Researcher: The target is a DUF1364 domain-containing protein from Pseudomonadota: MAKIVCKKARNSARGEDCTFNILEVCNFNSETTVLCHLPDGAKGMGMKSCDLTSAAYGCSSCHDVVDGRVYDDKYQEHSEWYMRRAQTRTLRRMIVIGVVKFG

The starting nanobody is: DVQLVESGGGLVQPGGSLRLSCAASGFTFSTYSLGWFRQAPGKEREFIGSITSSGGRTFYAVSEKGRFTISRDNSKNTLYLQMNSLRPEDTAVYYCAARNPYADEFTSYWGQGTLVTVSS

Here is the predicted structure of the unmutated complex.
Amino acid sequence: MAKIVCKKARNSARGEDCTFNILEVCNFNSETTVLCHLPDGAKGMGMKSCDLTSAAYGCSSCHDVVDGRVYDDKYQEHSEWYMRRAQTRTLRRMIVIGVVKFG
Amino acid sequence: DVQLVESGGGLVQPGGSLRLSCAASGFTFSTYSLGWFRQAPGKEREFIGSITSSGGRTFYAVSEKGRFTISRDNSKNTLYLQMNSLRPEDTAVYYCAARNPYADEFTSYWGQGTLVTVSS
């Protein structure tokens, strides 16, 4: 069973590569990376969660687009692909750096 | 496979200018976003700026605003950093990095660095 470490996960983001890497949006600035909250099947239910399955490392520019503060047509057209990719990449990275452990 | 080689570093006086180059090979250059970073002795690597794959947008660290210009020439597979008004605090090893926004597997690639020394 995977351990969920929400505080450690949030604190782990600065310095990590953005996992969204949205075309023409991503600033490549790992110093701005935060743990971004992803919309999921509970979208519109007001849920705030440290659930690592609904989170991804994102730079400030990508975060603004994912949160809807900035419109980007490429992201809107392919948002599920970007979010799923970011989720997978973030989980893999968290395992590698020890934020997530099995056992 | 993927190679990034920085050049153009050297000794320059305060107030001077340098243009760094990053020659890329082993990948389709036009599909990658690129960035410049530096690391001064005893300090952590810091972001300078980046440019999108098309070259349509650039991003700069706040501390470098107005002094540095990033550009790319996709026909020459080369990334550039024009540095003006150089200060002793700019002394560092300068690195380029590349990231493919399209790849399923994500990896950032790094060059070996080029030394810039700003000294009177």

Where do they meet?

Modeller: Structures and binding outcomes here are all computed predictions, with nothing measured in an assay. Numbering is sequential along each chain, not by an antibody scheme. The site centres on the target's loop from Asp17 to Asn29, with helical Glu31, Arg85 and Arg89 alongside. Binder Phe37, Phe47, Ser50, Ala97 and Arg99 surround target Phe28. CDR2 hydrogen-bonds to target Glu24, while CDR3 reaches target Asp17 and both arginines.

Researcher: Binder Pro101 in CDR3 hydrogen-bonds through its backbone to target Arg85. What does p.Pro101Leu do?

Modeller: It is expected to reduce affinity, and the mutant cannot be placed reliably on the target. Proline's rigidity may help hold CDR3 in shape.

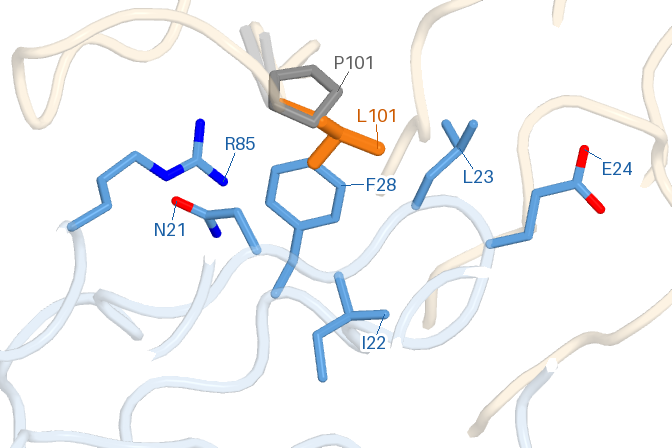
The p.Pro101Leu replacement near target Asn21, Leu23 and Arg85, with the old side chain gray, the new one orange and target residues blue. In every panel, a dashed line is a polar contact in that particular model; the text follows the consensus of the predictions, so the two can differ.

Researcher: Binder Ala103 makes backbone hydrogen bonds to target Arg85 and Arg89. What about p.Ala103Val?

Modeller: Predicted affinity is about the same. The bonds persist, and binder Pro101 gains contact with target Asn21. Backbone bonding probably asks little of this side chain. Neutral replacements are not carried forward.

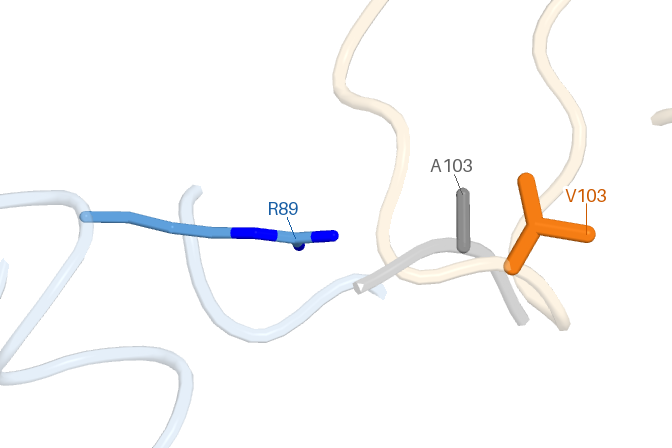
The p.Ala103Val replacement beside target Arg89.

Researcher: And p.Ala103Gln, at that same position?

Modeller: It ties in silico with the parent, meaning the best design so far. The bond to target Arg85 stays, while that to Arg89 goes, as does binder Ser108's bond to target Asp17. Those losses seem tolerable.

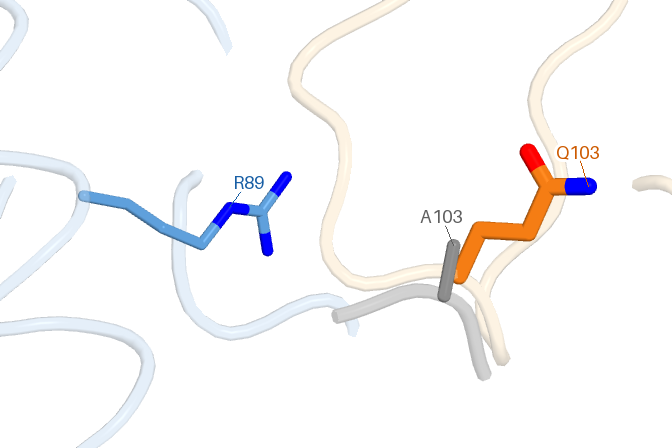
The p.Ala103Gln replacement beside target Arg89.

Researcher: In CDR2, Ser54 bonds to target Glu24 through backbone and hydroxyl. How does p.Ser54Thr fare?

Modeller: It is computed to be neutral. Threonine loses the backbone bond but keeps the hydroxyl bond and rests against Glu24, plausibly an even trade.

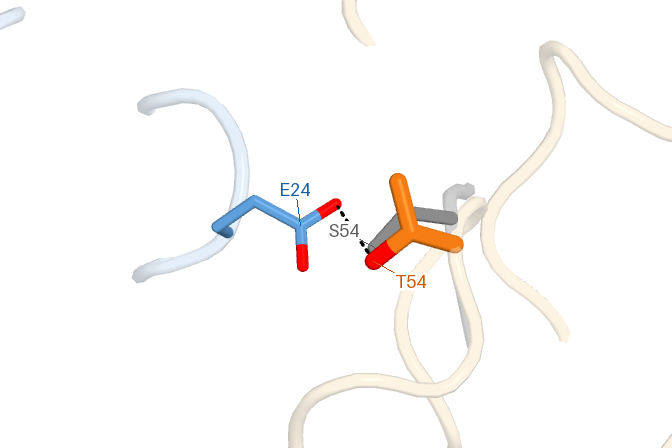
The p.Ser54Thr replacement beside target Glu24.

Researcher: Take p.Phe59Val with p.Pro101Ser. CDR2's Phe59 lies against target Cys26 and Asn27, and the proline bonds to target Arg85.

Modeller: The pair underperforms badly in silico, with no dependable binding arrangement. Losing an aromatic surface and loosening CDR3 could both contribute, but their shares cannot be separated.

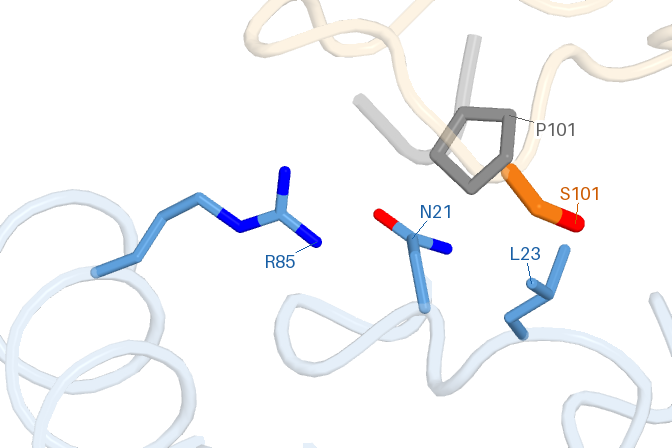
The p.Pro101Ser replacement near target Asn21, Leu23 and Arg85.

Researcher: CDR3's Arg99 forms a salt bridge with target Asp17 and contacts target Asn21 and Phe28. What follows from p.Arg99Ile?

Modeller: It is computed to be unfavorable, and the complex becomes uncertain. A short, uncharged side chain cannot make that salt bridge, which is the likely cost.

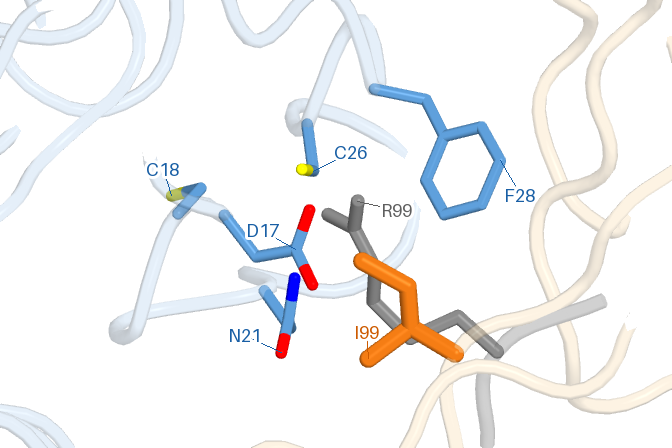
The p.Arg99Ile replacement among target Asp17, Asn21 and Phe28.

Researcher: How about p.Gly56Thr with p.Ser108Gly? CDR2's Gly56 only grazes target Glu24, while CDR3's Ser108 hydrogen-bonds to target Asp17.

Modeller: Together they are expected to reduce affinity. No trustworthy placement emerges. Glycine removes the bonding hydroxyl, and threonine might strain the CDR2 turn, so either could be responsible.

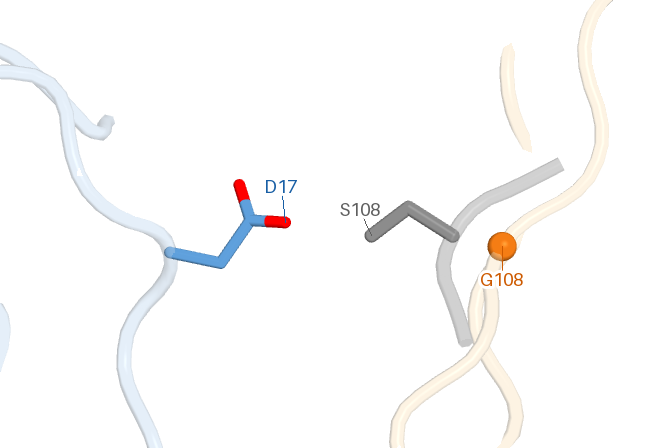
The p.Ser108Gly replacement beside target Asp17.

Researcher: CDR3's Tyr102 leans on target Leu23. What happens with p.Tyr102Val?

Modeller: Computed affinity hardly moves. Valine just skims target Leu23, Trp81 and Arg85. Binder Arg99 gains a hydrogen bond to target Asn21, and binder Ser108 loses its bond to target Asp17. The ring appears dispensable.

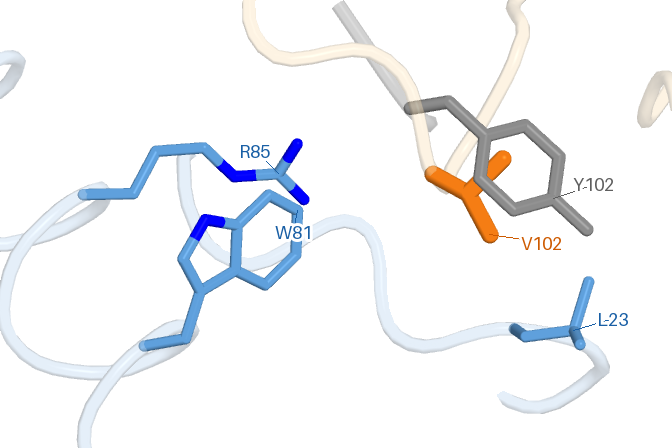
The p.Tyr102Val replacement near target Leu23, Trp81 and Arg85.

Researcher: And p.Ser54Asn with p.Tyr102Asp, changing the partners of target Glu24 and Leu23 together?

Modeller: This mutant matches the parent in silico. Binder Asn54 keeps the backbone bond and lies against Glu24, while binder Asp102 only brushes target Arg89. Hydrogen bonds from binder Arg57 to Glu24's backbone and from binder Ser108 to target Asp17 disappear. Both replaced positions seem permissive, though their effects could offset.

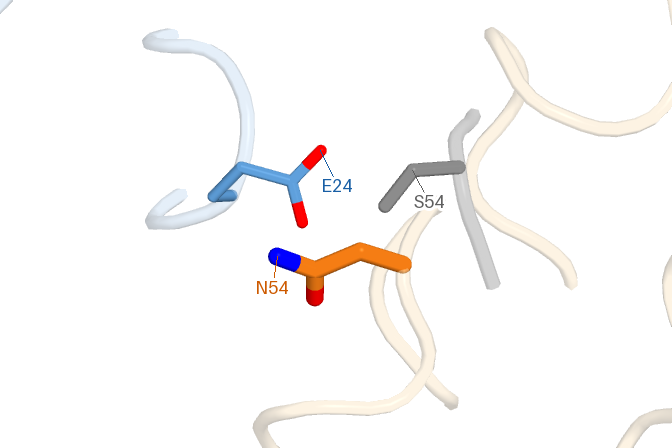
The p.Ser54Asn replacement beside target Glu24.

Researcher: What does p.Ser108Thr do, given that serine's bond to target Asp17?

Modeller: It is expected to enhance affinity, and this mutant becomes the parent. Threonine keeps the bond and also meets target Phe28. Its extra methyl probably adds nonpolar contact while the hydroxyl still serves the carboxylate.

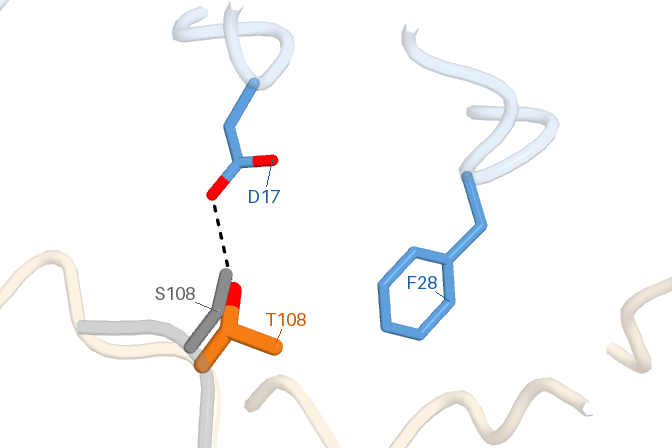
The p.Ser108Thr replacement with target Asp17 and Phe28.

Researcher: On that parent, consider p.Ala103Asp, where alanine's backbone bonds to target Arg85 and Arg89.

Modeller: No real change in affinity is predicted. Aspartate loses those bonds and scarcely reaches Arg85. Binder Phe106 trades contact with target Asp17 for Arg85, and binder Arg99 leaves target Asn21. Attraction to the nearby arginines might compensate, but the contacts do not show it.

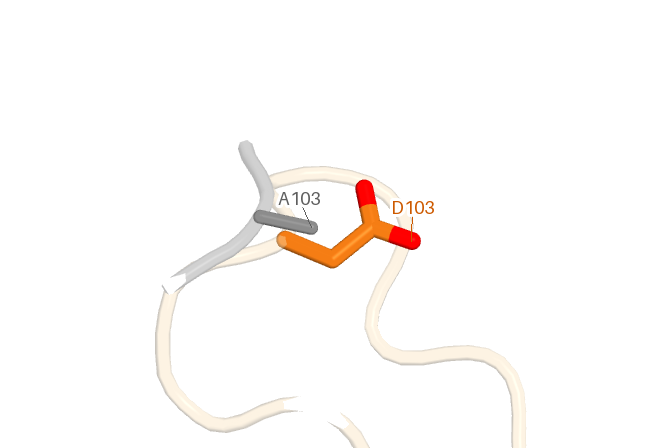
The p.Ala103Asp replacement, with no target residue close enough to draw.

Researcher: CDR1's Leu34 has only marginal contact with target Phe28. What about p.Leu34Phe?

Modeller: It outperforms the parent in silico and is carried forward. The new ring is still peripheral to Phe28. Elsewhere, binder Glu44 gains a salt bridge with target Arg14, binder Phe47 settles against target Glu31, and binder Ala97 against Phe28. The effect looks indirect, perhaps through repacking within the nanobody.

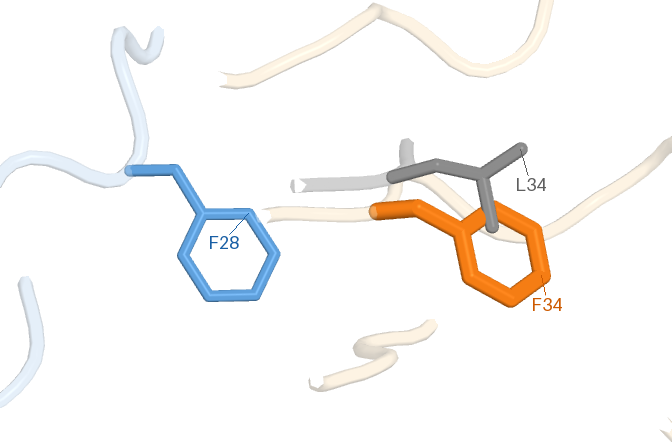
The p.Leu34Phe replacement near target Phe28.

Researcher: Its CDR1 neighbour Gly35 also just grazes target Phe28. How does p.Gly35Leu fare?

Modeller: It is computed to be unfavorable. Leucine does contact Phe28, and binder Ser53 gains a backbone bond to target Glu24. However, binder Phe37 loses Phe28, binder Glu44 its salt bridge, and binder Phe47 its backbone bond to target Glu31. Glycine probably leaves room for the target's ring to sit against the framework.

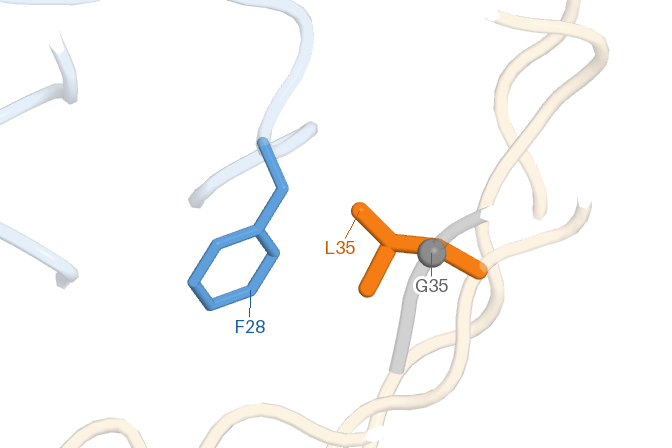
The p.Gly35Leu replacement near target Phe28.

Researcher: Take p.Gly56Asn with p.Tyr102Glu. The glycine lies at the fringe of target Glu24, and the tyrosine against target Leu23.

Modeller: The pair is computed to be favorable, and both join the parent. Binder Asn56 still only brushes Glu24, and binder Glu102 keeps the Leu23 contact, so contacts do not explain the gain. Glutamate might suit the charge of nearby target Arg85, but neither replacement can be credited alone.

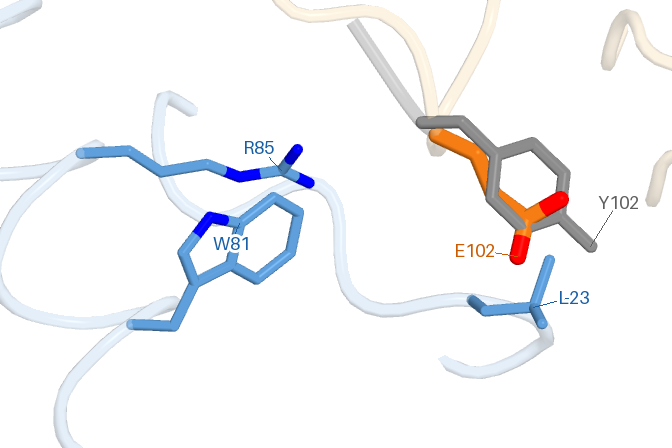
The p.Tyr102Glu replacement near target Leu23, Trp81 and Arg85.

Researcher: What about p.Phe34His with p.Ser50Leu? Binder Phe34 skims target Phe28, while CDR2's Ser50 touches that ring and hydrogen-bonds to target Asn27's backbone.

Modeller: They are expected to reduce affinity sharply, and the mutant has no reliable placement. Leucine removes the hydroxyl and may crowd Phe28, while polar histidine may disturb the nanobody's interior. Either or both could be the cause.

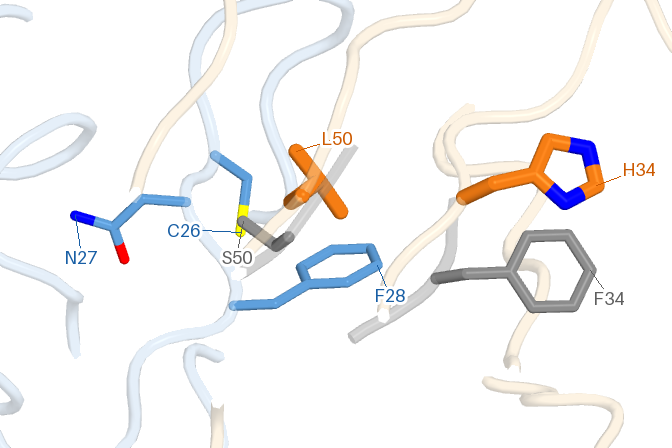
The p.Ser50Leu and p.Phe34His replacements near target Cys26, Asn27 and Phe28.

Researcher: And p.Phe34Leu with p.Ser53Ala? The phenylalanine borders target Phe28, and the CDR2 serine hydrogen-bonds to target Glu24.

Modeller: This mutant underperforms in silico. Leucine remains marginal to Phe28, and alanine loses the Glu24 bond. Binder Phe59 also loses target Cys26, and binder Glu102 loses target Leu23. Undoing the earlier replacement at 34 probably contributes, so the hydroxyl's own worth is unclear.

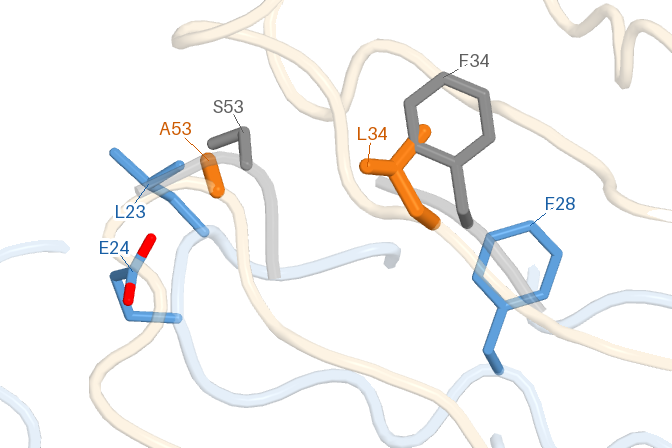
The p.Ser53Ala and p.Phe34Leu replacements near target Leu23, Glu24 and Phe28.

Researcher: In the parent, CDR3's Phe106 lies across target Asp17, Cys18, Thr19 and Arg89. What does p.Phe106Lys do?

Modeller: It is computed to be strongly unfavorable. Of those partners, lysine keeps only Asp17. Binder Ser33 loses target Phe28 and binder Phe59 loses target Cys26, although binder Pro101 gains target Asn21. A flexible chain probably cannot cover this patch as a flat ring does, and Arg89 may repel its charge.

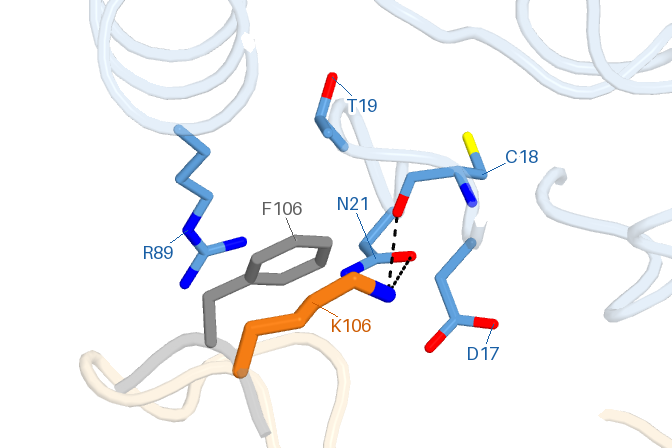
The p.Phe106Lys replacement among target Asp17, Cys18, Thr19 and Arg89.

Researcher: Which design ranks highest overall?

Modeller: The one carrying p.Leu34Phe, p.Gly56Asn, p.Tyr102Glu and p.Ser108Thr, which far outperforms the start in silico and has a confidently predicted interface: DVQLVESGGGLVQPGGSLRLSCAASGFTFSTYSFGWFRQAPGKEREFIGSITSSGNRTFYAVSEKGRFTISRDNSKNTLYLQMNSLRPEDTAVYYCAARNPEADEFTTYWGQGTLVTVSS

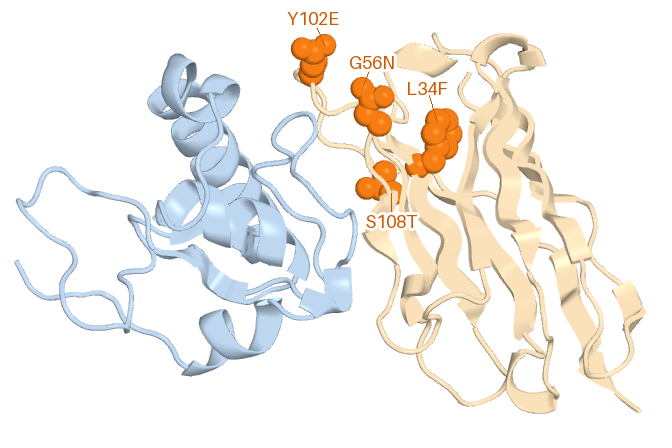
The whole final complex, with the target pale blue, the binder pale orange and side chains that differ from the start as orange spheres.

Researcher: What does this target want from a binder?

Modeller: The predictions favor an uncrowded pocket for target Phe28, lined by aromatic binder Phe37 and Phe47, with glycine at 35, probably a small hydroxyl side chain at 50, and phenylalanine at 34 as indirect support. Around target Asp17, they favor binder Arg99 for the salt bridge, Phe106 for broad aromatic contact, and Thr108 to hydrogen-bond while also reaching Phe28.

Target Glu24 is met by hydroxyls at binder positions 52 to 54, and target Cys26 and Asn27 by binder Phe59. Binder positions 54, 102 and 103 tolerate varied side chains, and Asn56 with Glu102 is favored as a pair. The predictions argue against adding bulk at binder position 35, replacing Pro101, removing the charge at 99, or exchanging the ring at 106 for lysine.